The target was a HEPN domain-containing protein from Bacteroidota: METKVRGLFEEAFQKLEAAGEELCRPEEDVVSFLVCKHSQAAIENFLKGYLLKNNIEPKDYSNISSLYNKCLELNSNFSEIDLSNFTCKSYKPDSRSCTSISKVSGCFDIAGNLNSFLKKEKAFI

The starting nanobody, numbered sequentially, was: QVQLQESGGGLVQAGGSLRLSCTTSGRNSSINALSWFRQAPGEEREFVGAIWASHGNTYYADSVKGRFTISRDNAKNTFYLQMNSLKTEDTAVYYCAALLQRDHVVPENVDYWGQGTQVTVSS

Here is the predicted structure of the unmutated complex.
Amino acid sequence: METKVRGLFEEAFQKLEAAGEELCRPEEDVVSFLVCKHSQAAIENFLKGYLLKNNIEPKDYSNISSLYNKCLELNSNFSEIDLSNFTCKSYKPDSRSCTSISKVSGCFDIAGNLNSFLKKEKAFI
Amino acid sequence: QVQLQESGGGLVQAGGSLRLSCTTSGRNSSINALSWFRQAPGEEREFVGAIWASHGNTYYADSVKGRFTISRDNAKNTFYLQMNSLKTEDTAVYYCAALLQRDHVVPENVDYWGQGTQVTVSS
């Protein structure tokens, strides 16, 4: 349980770092799909880790919306993180949400805000 | 409009440390990311590191990871570049930069630049 929670959070940190590093690469080397993929993975793993830390099986929640809604049910402070317009869907690489730099950067910001929120809530201890 | 002012540059021996400051003024709430770039003579401006305004996460070029740290003091509208274990290759003019739009952190997307501060690392 605790090892699995730590593994989810560590993967989320790595994906968040990879998304930010991609945004900071030399201009023609940036791949917006990678920002999308890493940001979505970071968000998923943060939410799954929070659920698992609270003894809720993440496998019962099939997408980011359902993960978030369960987290919000457990802790109403999750309302600080607005996922209502989350459009970063890495399983659709042809999607405009994964090729639009403004939208993938928005997903990166959501992932970063979630990291900061979970740190404030002491979820990583 | 956003104004940026660097300070803290100078001459330092290799292995030494230096802290640069960048004070922002004007419409600070419009800033998406703050960044440090550097330019050695005859070269283009090169990314050093960045901090995102909304969440405070920081990112660094591989050449400076583990040696340089960005931090901020929102009460003073100032962000910093702490440079440790300096090498002669770090000699450059250092610029602080503000990006207002969500975009790649590259010189072409910088909306406002500071005037630059010289850092010289002697062997």

All structures and binding changes described here came from computation, not measurement.

The first candidate combined N28T and Y59F. Binder Asn28 had no lasting contact, while Tyr59 in CDR2 hydrogen-bonded to the target's Leu16 backbone and lay against Glu17, Gly20, Glu21 and Phe108. Predicted binding was much stronger, and this became the baseline. Phe59 traded the hydrogen bond for packing against Leu16, and binder Lys65 gained a salt bridge to target Glu17. Thr28 stayed off the interface, so repacking around CDR2 seemed the likelier cause, though neither mutation was tested alone.

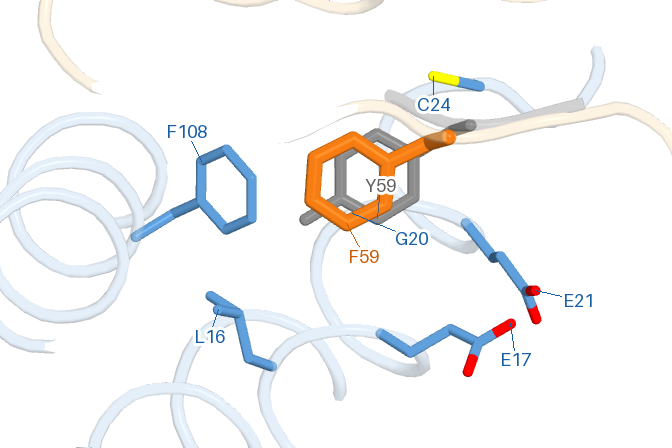
Y59F, with the old side chain gray, the new one orange, and target residues including Leu16 and Phe108 blue. Dashes in these pictures mark polar contacts in a single prediction; the text counts only contacts that most of the models share.

Next came N32Y and N57Y. Binder Asn32 only grazed target Asp109, and Asn57 hydrogen-bonded to target Asn115 and the Gly112 backbone. The calculation favored the pair, and both were kept. Tyr32 packed against Asp109 and hydrogen-bonded to it, while Tyr57 met target Leu16 and Phe108 and bonded to the Glu17 backbone. The larger rings probably covered enough helical surface to offset contacts lost elsewhere.

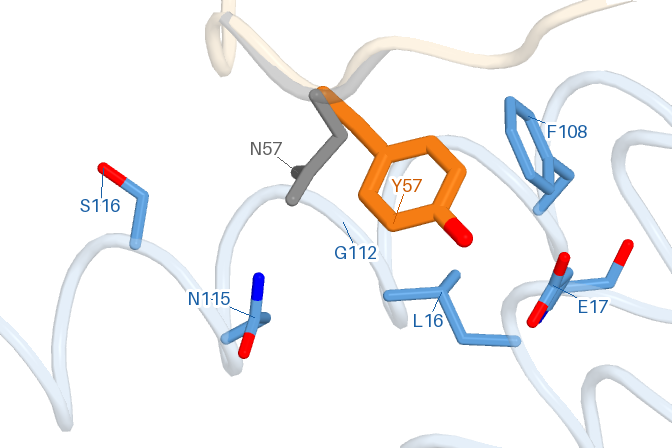
N57Y beside target Leu16, Glu17, Phe108 and Asn115.

W52I, Y57M and F59K replaced three CDR2 aromatics, which together covered target Phe108 and the helix face from Leu16 to Cys24. Predicted affinity decreased sharply. No reliable binding geometry emerged, so the loss of broad, flat packing surfaces was only a plausible explanation.

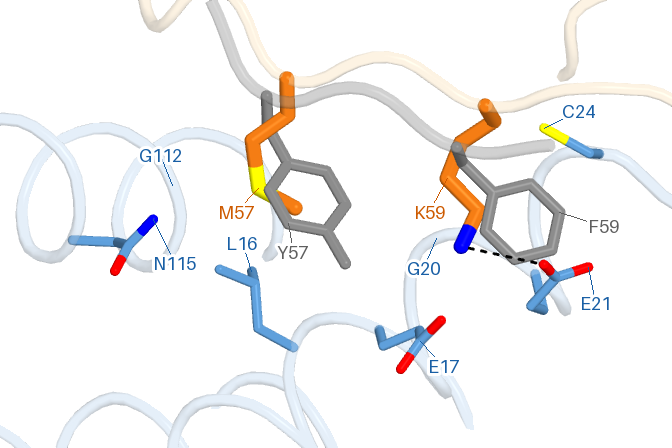
F59K and Y57M near target Leu16, Glu17, Glu21 and Cys24.

The fourth candidate carried T58A and V105P. Binder Thr58 had no stable partner, whereas Val105 in CDR3 touched target Cys24 and shared a backbone hydrogen bond with Leu23. This pair was strongly disfavored by the calculation. Pro105 still reached Cys24, but the bond disappeared. Proline has no amide hydrogen to donate and restricts loop shape, making it the likelier culprit.

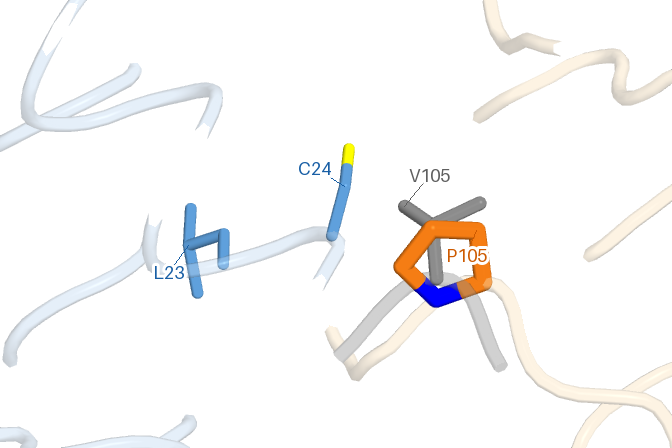
V105P beside target Leu23 and Cys24.

Y32F and D103Y changed the tyrosine bonded to target Asp109 and an aspartate that skimmed target Leu23, Ile101 and Ser105. Predicted binding was much weaker. Tyr103 packed against Ile101, but Phe32, lacking the hydroxyl, hardly reached Asp109. The missing hydrogen bond may have mattered, as may the added bulk in CDR3.

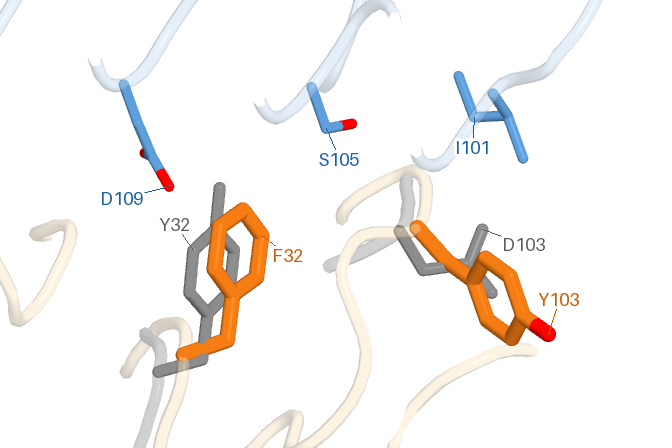
Y32F and D103Y with target Ile101, Ser105 and Asp109.

Y32H, S54T and H55N followed. Binder Tyr32 and His55 both hydrogen-bonded to target Asp109; His55 also covered Phe108, Gly112 and Asn113, the last of which binder Ser54 brushed. The result was greatly reduced predicted binding. His32 and Thr54 made only glancing contacts, and Asn55 bonded to the Asp109 backbone but left Phe108. A looser hold on this helix was the likely cost.

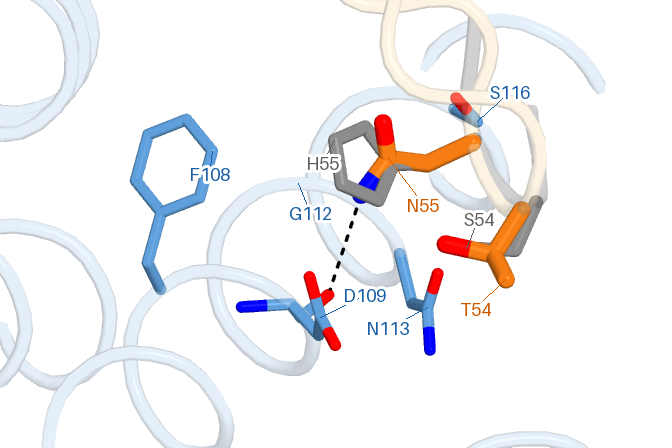
H55N and S54T near target Phe108, Asp109 and Asn113.

Y32L and R102Y also altered two partners of target Asp109: Tyr32, and Arg102, which formed a salt bridge with it and rested on Ser105 and Gly106. Predicted affinity fell steeply. Leu32 lost steady contact, while Tyr102 packed broadly and hydrogen-bonded to target Asn85. That apparently could not replace the charge pairing and hydrogen bond at the carboxylate.

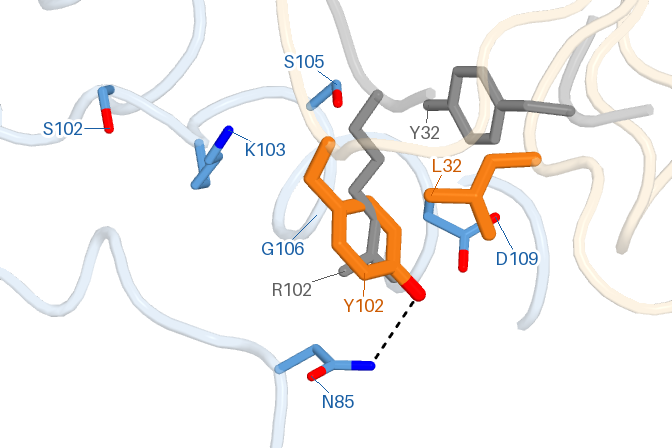
R102Y and Y32L with target Asn85, Ser105 and Asp109.

The eighth candidate paired Y57F with H104F. Binder Tyr57 contacted target Leu16, Phe108 and the Glu17 backbone, and His104 sat against target Leu23, Val30 and Ile101. Predicted binding was essentially unchanged, so the baseline stood. Phe57 lost the hydrogen bond but added target Phe13, and Phe104 retained Leu23 and Ile101. Both rings seemed adequate substitutes.

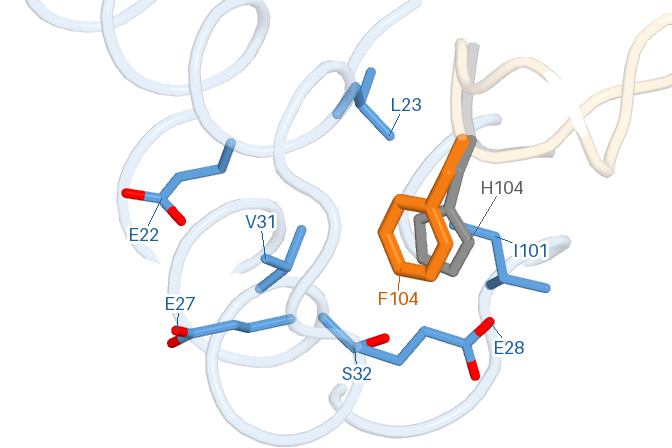
H104F among target Leu23, Glu28, Val31 and Ile101.

Y57S, F59G and R102Y replaced the two rings lying along target Leu16 to Cys24 and the arginine paired with target Asp109. The calculation heavily disfavored them. Ser57 and Gly59 scarcely reached the target, Tyr102 offered no salt bridge, and binder Tyr32 let go of Asp109. Both packing and polar losses probably contributed.

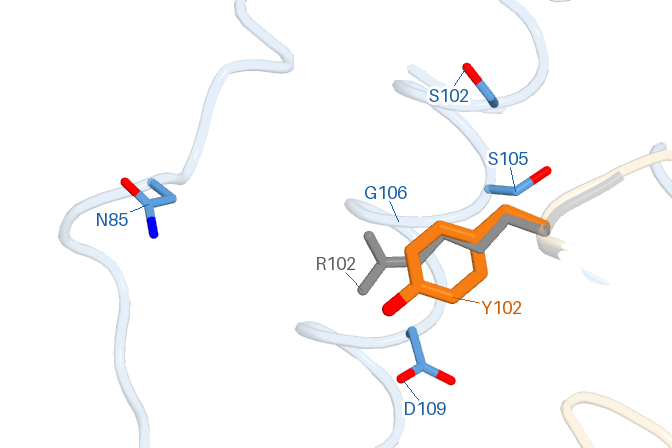
R102Y beside target Ser102, Ser105, Gly106 and Asp109.

Then came F59Y, H104I and V110M. Binder Phe59 touched target Glu17, Gly20, Glu21 and Cys24, His104 touched target Leu23, Val30 and Ile101, and Val110 had no regular partner. Predicted binding improved, and all three entered the baseline. Tyr59 kept the same neighbors, Ile104 met target Glu27, Val30 and Ile101, and Met110 stayed clear. Binder Glu108 no longer sat near Glu27, perhaps easing repulsion, but no single mutation could be credited.

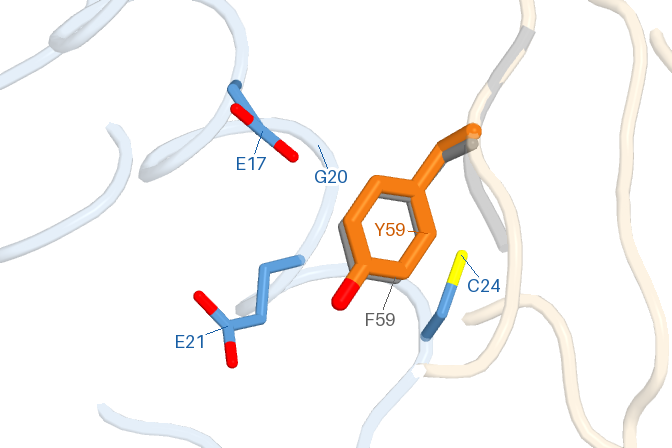
F59Y against target Glu17, Gly20, Glu21 and Cys24.

W52F, D103S and I104R changed the tryptophan spanning target Cys24 and Phe108, the lightly engaged aspartate, and the isoleucine on target Val30 and Ile101. Predicted affinity decreased. Phe52 lost Cys24, and Arg104 left Val30 while bonding to the target backbone from Arg25 to Glu27. Those bonds may not have repaid the lost nonpolar packing.

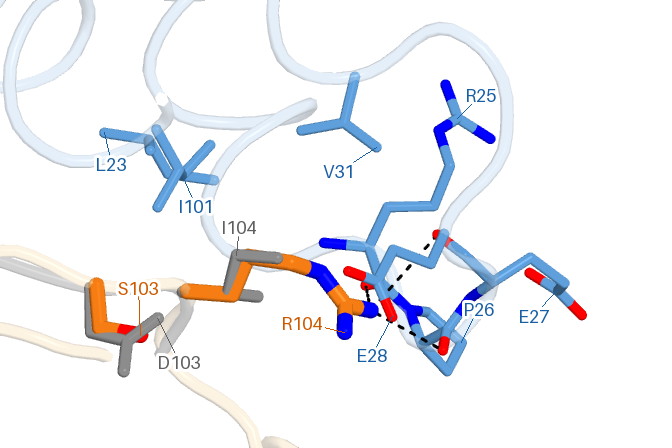
I104R and D103S near target Arg25, Pro26, Glu27 and Ile101.

The twelfth candidate made Y32R, D103S and I104H, replacing a hydrogen-bond partner of target Asp109 and two residues near target Ile101. Binding was predicted to be far weaker. Arg32 formed a salt bridge with Asp109, but binder Arg102 lost its own, suggesting that the arginines competed for one carboxylate. Ser103 remained peripheral, and His104 kept Ile101.

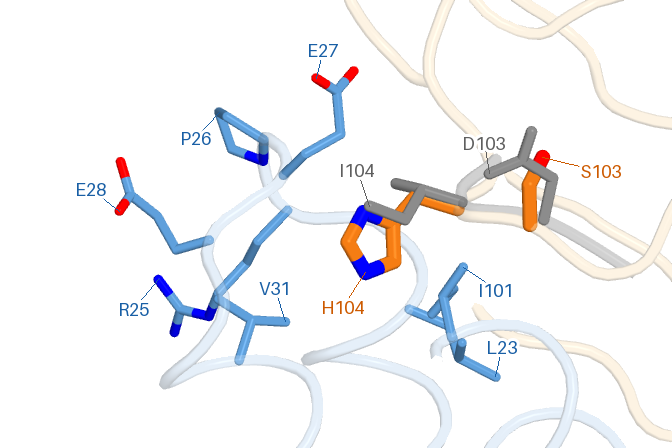
I104H and D103S near target Leu23, Val31 and Ile101.

Y57F and I104H revisited the tyrosine on target Leu16 and Phe108 and the isoleucine on target Glu27, Val30 and Ile101. The calculation showed no real preference, and neither was kept. Phe57 added target Phe13 and Glu17, while His104 matched isoleucine's contacts, suggesting that the hydroxyl at 57 was dispensable and position 104 tolerant.

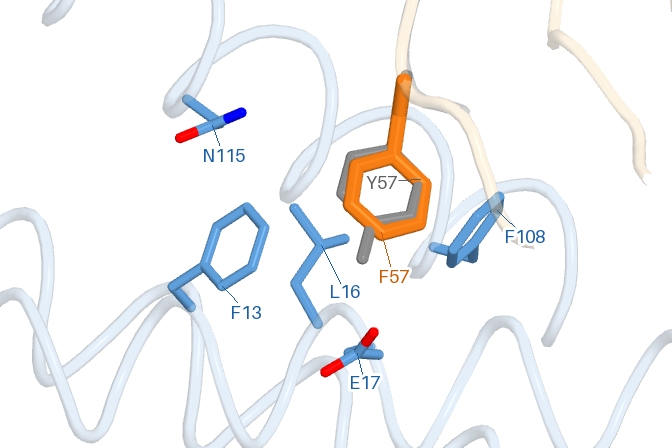
Y57F among target Phe13, Leu16, Glu17 and Phe108.

W52M, H55Y and R102S altered the tryptophan on target Cys24 and Phe108, along with the histidine and arginine holding target Asp109. Predicted binding was drastically reduced. The complex was too uncertain to read contacts from, though disturbing several central residues at once was a reasonable explanation.

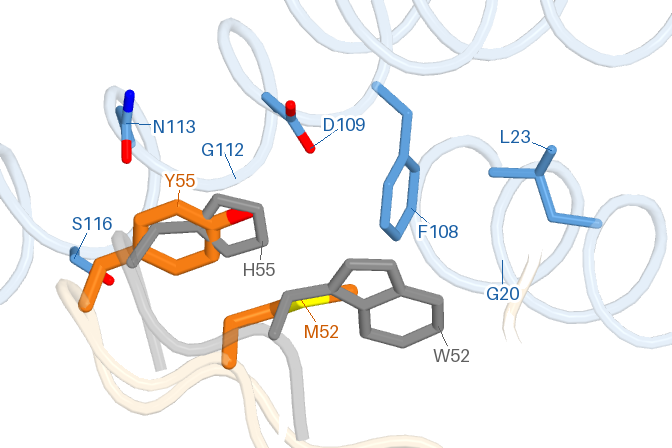
H55Y and W52M near target Phe108, Asp109 and Gly112.

Another candidate combined Y57F, L100E and I104R. Binder Tyr57 lay on target Leu16 and Phe108, Ile104 on target Glu27, Val30 and Ile101, and Leu100 made no persistent contact. Predicted affinity stayed about level, leaving the baseline in place. Phe57 again reached target Phe13, Glu100 remained unengaged, and Arg104 kept Ile101 while bonding to the target's Arg25 backbone. Arginine thus seemed acceptable here, pointing to W52F or D103S in the eleventh candidate's decline.

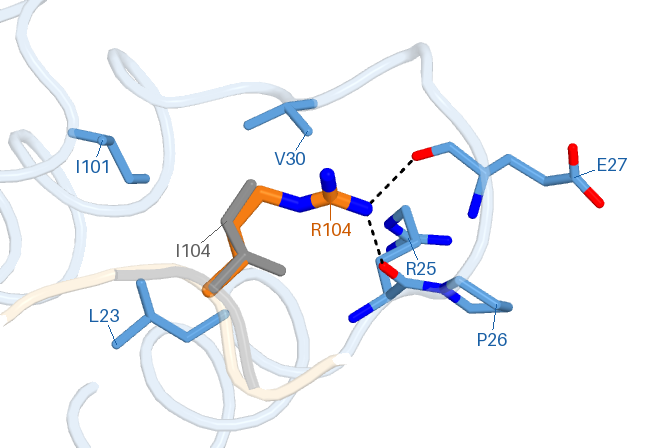
I104R beside target Arg25, Val30 and Ile101.

The best design overall was the tenth candidate, with far stronger predicted binding than the start. It carried N28T, N32Y, N57Y, H104I and V110M, with position 59 back to tyrosine: QVQLQESGGGLVQAGGSLRLSCTTSGRTSSIYALSWFRQAPGEEREFVGAIWASHGYTYYADSVKGRFTISRDNAKNTFYLQMNSLKTEDTAVYYCAALLQRDIVVPENMDYWGQGTQVTVSS

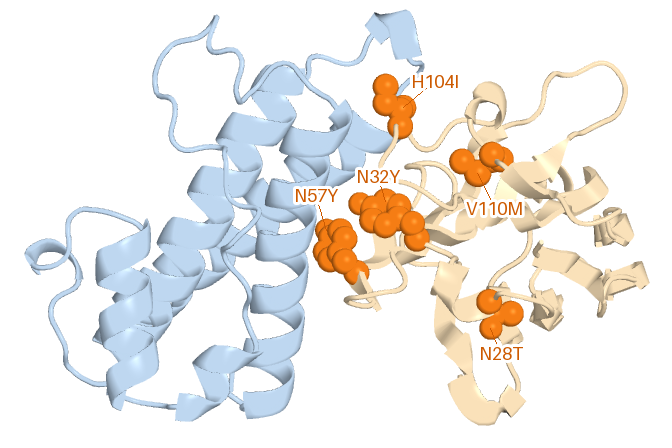
The final complex, with the target pale blue, the binder pale orange, and side chains differing from the start as orange spheres.

Against this target, the predictions favored aromatic side chains at binder positions 52, 57 and 59, covering target Phe108 and the helix from Leu16 to Cys24: tryptophan at 52, and tyrosine or phenylalanine at the others. They also favored surrounding target Asp109 with hydrogen bonds from binder Tyr32 and His55 and a salt bridge from Arg102. Binder Val105 supplied a backbone bond to target Leu23, while position 104 accepted varied side chains that reached target Ile101. Judging from these combined mutations, the changes to avoid were shrinking the CDR2 aromatics, removing partners of Asp109, adding a competing arginine at 32, and placing proline at 105.